# Antibody mutations against an excisionase-family DNA binding domain

The target is the DNA binding domain of an excisionase-family protein from Ruegeria.

Target sequence: MSAPIPTPNQSSDLSVKETCRELQVSPSTVWRWLGSGELSGYKTGRVTRIDRASIDAFKARNRIQPSEASDAA

Starting Fv, numbered sequentially along each chain: VH: QVQLVQSGAEVRKPGASTKVSCKASGYTFTDSVIHWVRQAPGQGLEWMGIIYPKTGKTTYAQKLQGRVTMTRDTSTSTVYMELSSLRSEDTAVYYCARQEYDPRRGITSIAYWGQGTLVTVSS VL: QSVLTQPSSVSGTPGQRVTISCSGSSSNDDLDRMNWYQQLPGTAPKLLIYGNNNRPSGVPDRFSGSKSGTSASLAISGLQSEDEADYYCAASGYSSPQYVFGGGTKLTVL

A model of the two together, with the target as the first chain:
Amino acid sequence: MSAPIPTPNQSSDLSVKETCRELQVSPSTVWRWLGSGELSGYKTGRVTRIDRASIDAFKARNRIQPSEASDAA
Amino acid sequence: QVQLVQSGAEVRKPGASTKVSCKASGYTFTDSVIHWVRQAPGQGLEWMGIIYPKTGKTTYAQKLQGRVTMTRDTSTSTVYMELSSLRSEDTAVYYCARQEYDPRRGITSIAYWGQGTLVTVSS
Amino acid sequence: QSVLTQPSSVSGTPGQRVTISCSGSSSNDDLDRMNWYQQLPGTAPKLLIYGNNNRPSGVPDRFSGSKSGTSASLAISGLQSEDEADYYCAASGYSSPQYVFGGGTKLTVL
């Protein structure tokens, strides 16, 4: 009766605009990070998509709160 | 201190090419992105394109595709803009400018500008 | 295709507050983080405001930026004769590493 639980999706790559929204930065900043390799992505036709894994790694590298609170438990 | 010093004024005939240089100093050349912007007499600013000096990768304004080429020489910290098949409408001051990044806000801007190079195209 | 629209001119008298609007109709342009440039006669443009409301070091606090809906504004309070210049808004794009300038606004101080 209830909807089935969706199968986990391993990645959901983002557009530049979606990346700006998620990271709260300007599009020129996303382009800068693609150029520097801090983010990675690919083109599909005229559209640039950013790898979900690179966004997650970027967040992990830049996390402020200490992870030892979760480890100490 | 950041400086962008451009080559001097040029006079060209229609159909010729021009190549403007922009020598960067006061920062690590490959750490920043360079824009080229032009301004015809009495007109507004027109973005021409961008070059990433680390890789040499470029993106050009669609209007100028096929006529503009941007290159760099990392050994001299210099970027170049070449515009071919010149016409009178290409008479303008040409600026190179360095992109700045504010890491606290995640925002970029074009902050340091060269002095400009007047290119005159006359028959 | 540039679609950032500015008034062609504005004017004010010394001491007044003036505003210069900038609006865009393209979803490819980042209207939430507009940059503003001042160009004094015969000089290169100078960054005045970035990311909608941030002033670089050395820019007086009488220059401010704001956003309302789909429009950005530059405000100049306490207008001075040396503010007579051309002013440009600018935005980065989502579809490529392109940059778009508005058509420019000539500010005349009467």

The structures and binding effects described here, however plausible, are computed rather than measured.

## Design 1: VL P to I at position 97

Q: What does mutating VL P97 to I do to the starting antibody, our first reference?

A: It is expected to reduce affinity. In CDR-L3, P97 rests against target W31, whereas isoleucine yields no reliable model of the complex. Proline's ring may both fit the tryptophan and hold the loop in shape.

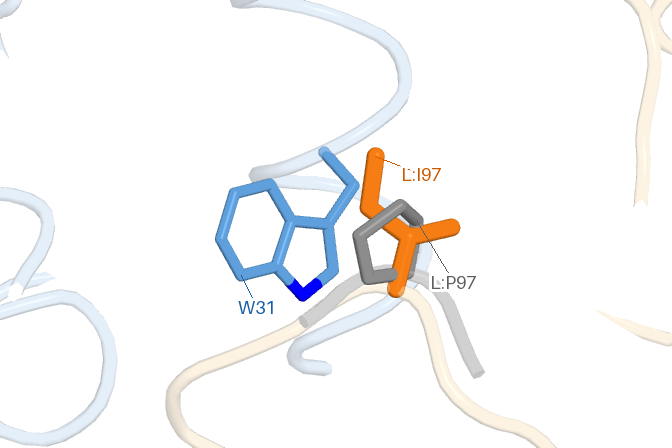
VL P to I at position 97, overlaid on the earlier pose beside target W31, with the old side chain gray, the new one orange and target residues blue. Only one of the repeated predictions is pictured each time, with dashes for its possible hydrogen bonds; the discussion ignores those that don't recur across predictions.

## Design 2: VH Y to S at position 101

Q: How does serine fare at this CDR-H3 position?

A: Affinity is expected to fall. VH Y101 lies against target T29, R32 and W33, and with serine the antibody cannot be placed confidently. Such a small side chain probably leaves that surface uncovered.

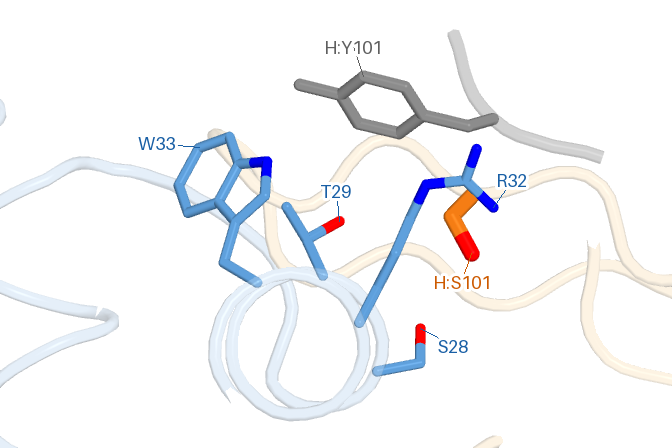
VH Y to S at position 101, overlaid on the earlier pose near target T29, R32 and W33.

## Design 3: VH G to D at position 106

Q: What follows from putting an acid here in CDR-H3?

A: The mutation is expected to enhance affinity, and this design becomes the reference. VH G106 hydrogen-bonds to target S26 and T29 through its backbone. Aspartate keeps a backbone bond to S26 and adds side-chain bonds to both. They lie at the start of a helix, a setting that often suits a short acid.

Elsewhere, VH K57 gains a bond to the backbone of target L34, while VH D31 and Q99 lose theirs to target R32.

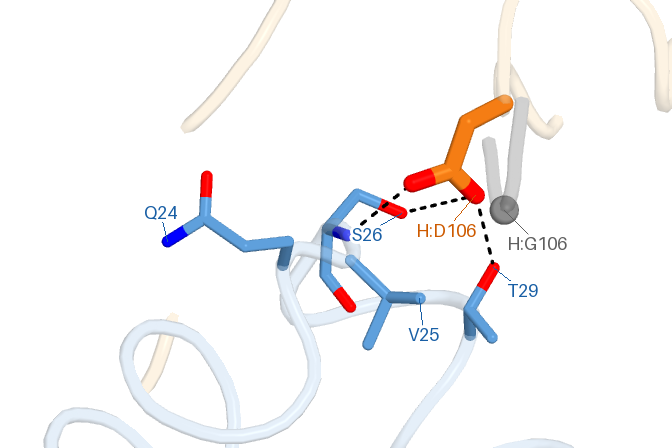
VH G to D at position 106, with target Q24, V25, S26 and T29.

## Design 4: VL Y to L at position 94

Q: What happens when leucine replaces this CDR-L3 tyrosine?

A: Reduced affinity is expected. VL Y94 spans target K17, C20 and P27, while leucine covers only P27, suggesting that the ring's reach matters. Leucine gains a backbone hydrogen bond to target W31, but VH Y52, VL G93 and VL S96 lose their bonds to that residue.

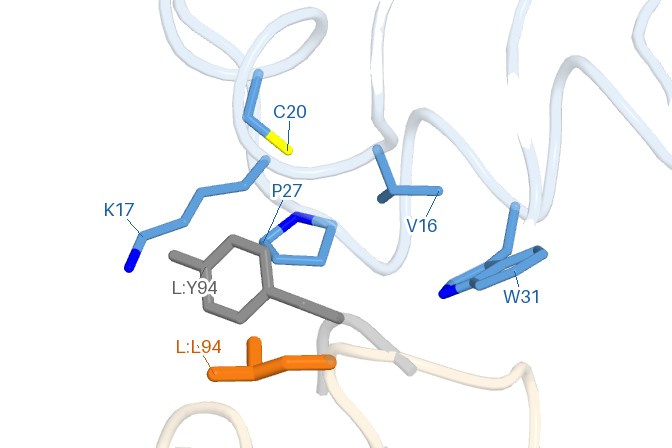
VL Y to L at position 94, with target K17, C20, P27 and W31.

## Design 5: VL G to L at position 93

Q: What is the effect of adding a side chain at this CDR-L3 position?

A: Leucine is expected to enhance affinity, giving a new reference. The glycine's backbone hydrogen bond to target W31 disappears, and leucine only grazes target P27 and W31. VL Y94 gains a backbone bond to W31 as VL S96 loses one. These contacts do not readily explain the gain.

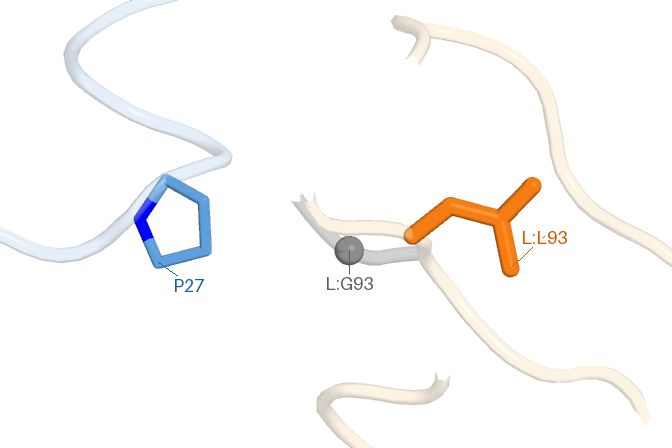
VL G to L at position 93, beside target P27.

## Design 6: VL D to E at position 29, S to F at 95 and S to M at 96

Q: How do these three VL mutations act together?

A: They are expected to reduce affinity. In CDR-L1, D29 forms a salt bridge and a backbone hydrogen bond with target K17, but glutamate holds no lasting contact. VL F95 and M96 merely brush target W31, as the serines do. Losing the K17 pairing is a plausible cause, though no mutation is isolated.

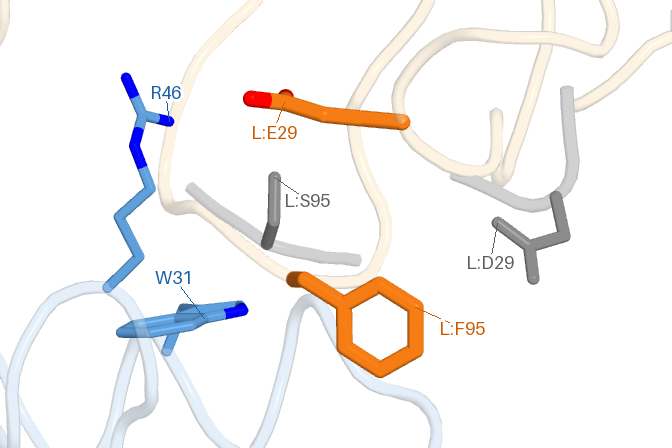
VL D to E at position 29 and S to F at 95, with the old binder overlaid on the new pose and target W31 and R46 drawn.

## Design 7: VH T to N at position 55, VH Y to F at 101 and VL L to V at 93

Q: What comes of conservative mutations in three loops at once?

A: A large reduction in affinity is expected, and no dependable pose emerges. In the reference, VH T55 in CDR-H2 hydrogen-bonds to the backbone of target G35 and touches S36. VH Y101 lies on target R32, and VL L93 skims target P27 and W31. This design cannot separate the three effects.

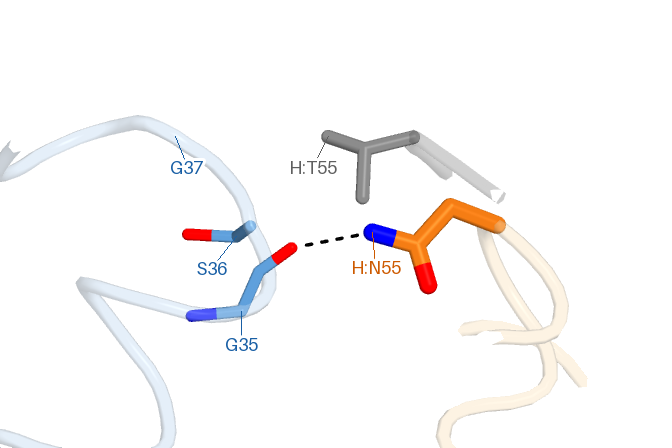
VH T to N at position 55, with target G35, S36 and G37.

## Design 8: VL S to T at position 96

Q: What does one extra methyl group do here in CDR-L3?

A: It is expected to reduce affinity sharply. VL S96 has only slight contact with target W31, yet threonine leaves the complex without a trustworthy pose. Contacts do not explain this, though branching next to the backbone might distort the loop.

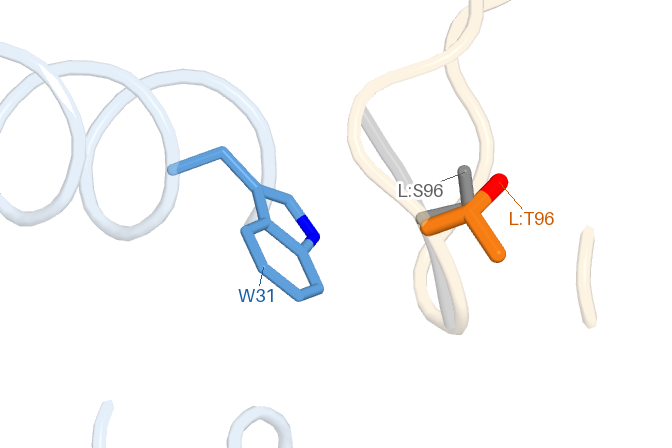
VL S to T at position 96, beside target W31.

## Design 9: VL P to I at position 97

Q: How does this mutation behave with VH D106 and VL L93 now present?

A: Here it is expected to reduce affinity greatly. Proline again sits against target W31, and isoleucine again gives no reliable pose. Similar behavior in two backgrounds supports a structural role for proline.

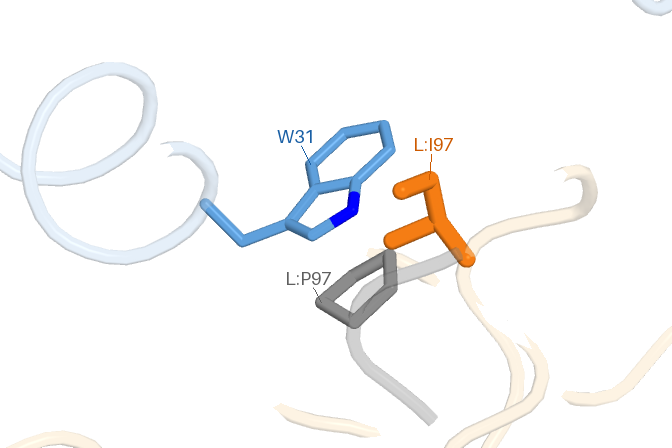
VL P to I at position 97, overlaid on the earlier pose next to target W31.

## Design 10: VH Q to D at position 99, VH D to G at 106 and VL Y to W at 99

Q: What results from combining these CDR-H3 and CDR-L3 mutations?

A: The combination is expected to enhance affinity greatly and becomes the reference. VH Q99 hardly reaches target R32, whereas aspartate forms a salt bridge with it. VH G106 returns to backbone-only bonds with target S26 and T29. VL W99 grazes target S28, where tyrosine has no steady contact.

VH D31 and Y52 also gain contacts with target R32 as VH Y101 loses its own, and VH K54 pairs with target E38. Charge pairing is an attractive explanation, but no single mutation can take the credit.

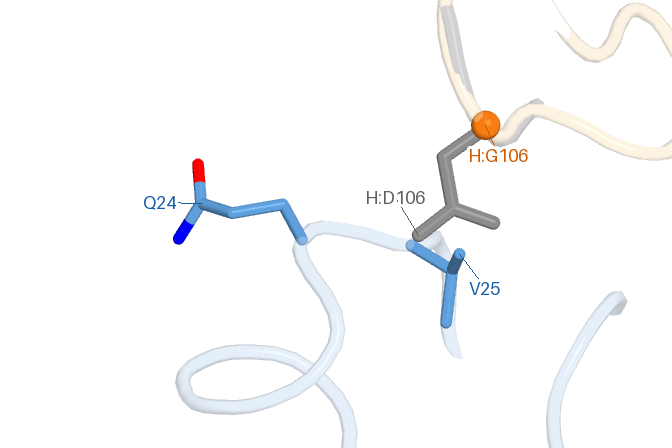
VH D to G at position 106, with the old binder overlaid on the new pose near target Q24 and V25.

## Design 11: VL S to G at position 95

Q: What does removing this CDR-L3 side chain do?

A: The expected effect is reduced affinity. Both residues touch target W31 only lightly, and VL W99 even settles against target S28. The contacts offer no clear cause, although glycine may loosen the loop.

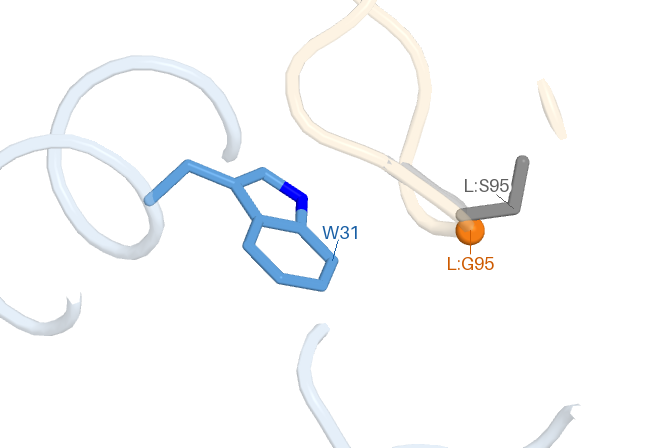
VL S to G at position 95, near target W31.

## Design 12: VH Y to E at position 52

Q: How does an acid fare in CDR-H2, next to target R32?

A: Affinity is expected to drop steeply. VH Y52 hydrogen-bonds to the backbone of target W31 and lies across R32 and G35. Glutamate retains only the R32 contact, without a salt bridge. VH K54 also loses target E38, and VH T55 loses target G35 and S36, suggesting that tyrosine helps seat the loop.

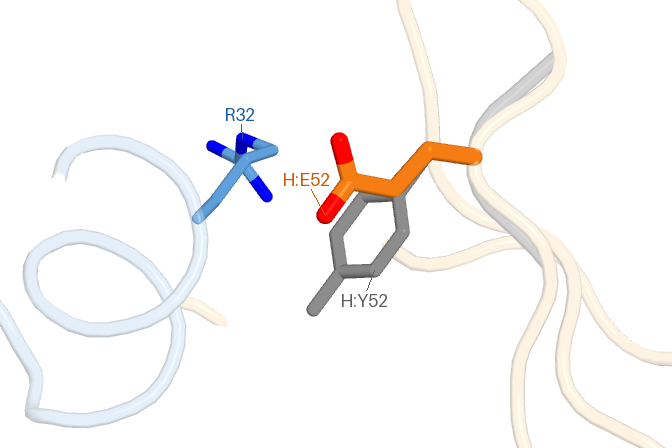
VH Y to E at position 52, with the old binder overlaid on the new pose beside target R32.

## Design 13: VH Y to H at position 52, VL D to V at 32 and VL S to L at 96

Q: What is the joint effect of these three mutations?

A: They are expected to reduce affinity substantially. VH H52 still covers target R32 and G35 but lacks tyrosine's bond to the W31 backbone. In CDR-L1, V32 has less contact with target P27 than aspartate does, while VL L96 keeps serine's backbone bond to target W31.

VL D29 shifts from target K17 to R21, and the salt bridge between VH K54 and target E38 disappears. The losses around position 52 echo design 12, but any of the mutations could contribute.

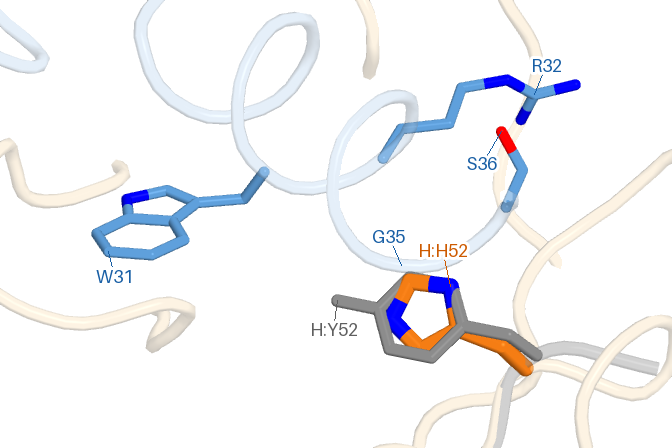
VH Y to H at position 52, with target W31, R32, G35 and S36.

## Design 14: VH G to E at position 106

Q: What does glutamate do where aspartate has been tried?

A: It is expected to reduce affinity. Glutamate keeps the backbone-to-backbone bond with target S26 and reaches Q24 and V25, but glycine's other bonds to S26 and T29 vanish. Unlike aspartate, it may be too long to replace them with side-chain bonds.

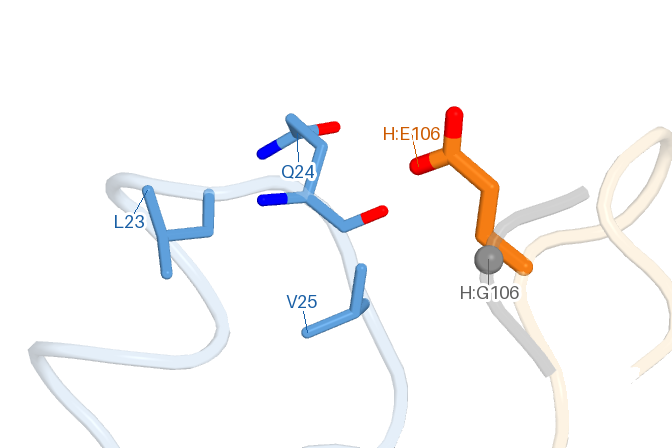
VH G to E at position 106, with target L23, Q24 and V25.

## Design 15: VH Y to F at position 101

Q: What happens when this tyrosine loses its hydroxyl, with no other mutation?

A: Affinity is expected to stay about the same, so the reference keeps tyrosine. Both rings rest on target T29 and W33. Together with design 2, this suggests that the ring matters more than the hydroxyl. It also points toward the other mutations in design 7, although the background differs.

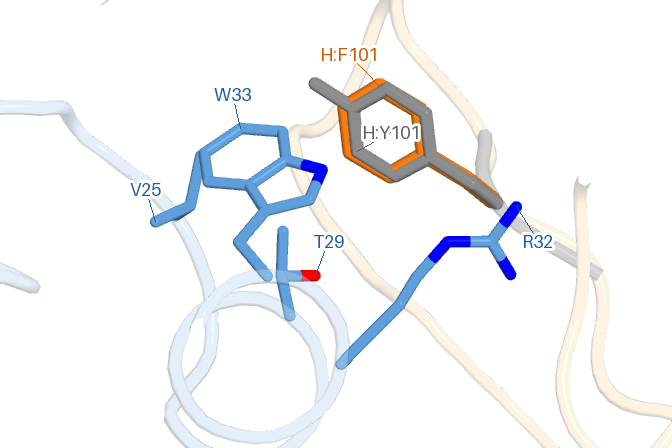
VH Y to F at position 101, with target V25, T29, R32 and W33.

## What the predictions favor

Design 10 is the best overall, with a confidently modelled interface and far higher expected affinity than the start. It carries VH Q to D at position 99, VL G to L at position 93 and VL Y to W at position 99, with VH G106 restored.

Final sequence: VH: QVQLVQSGAEVRKPGASTKVSCKASGYTFTDSVIHWVRQAPGQGLEWMGIIYPKTGKTTYAQKLQGRVTMTRDTSTSTVYMELSSLRSEDTAVYYCARDEYDPRRGITSIAYWGQGTLVTVSS VL: QSVLTQPSSVSGTPGQRVTISCSGSSSNDDLDRMNWYQQLPGTAPKLLIYGNNNRPSGVPDRFSGSKSGTSASLAISGLQSEDEADYYCAASLYSSPQWVFGGGTKLTVL

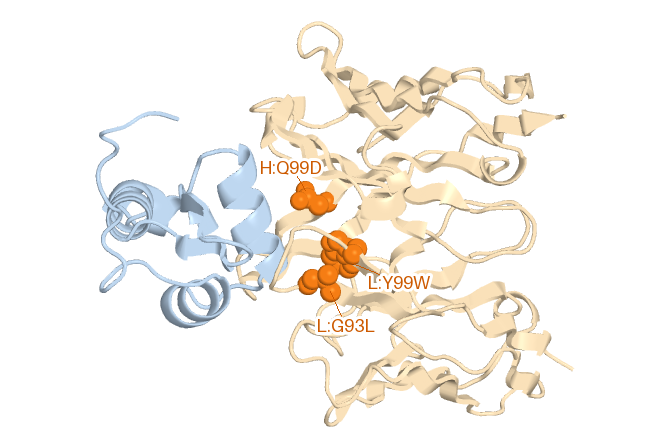
The final complex, with the target pale blue, the binder pale orange and side chains that differ from the start as orange spheres.

The predictions favor a binder that surrounds the target helix bearing T29, W31 and R32. That means tyrosine at VH 52, an aromatic ring at VH 101, proline at VL 97 and tyrosine at VL 94 to reach target K17, C20 and P27. The best model also pairs VH D99 with target R32 and VH K54 with target E38, while VH T55 and VL D29 hydrogen-bond to target G35 and K17, though none of these is tested alone.

Target S26 and T29 call for close hydrogen bonding, supplied by VH T108 and by glycine or aspartate at VH 106. The predictions argue against glutamate at VH 52 or 106, serine at VH 101, and, in VL, leucine at 94, glycine at 95, threonine at 96 or isoleucine at 97.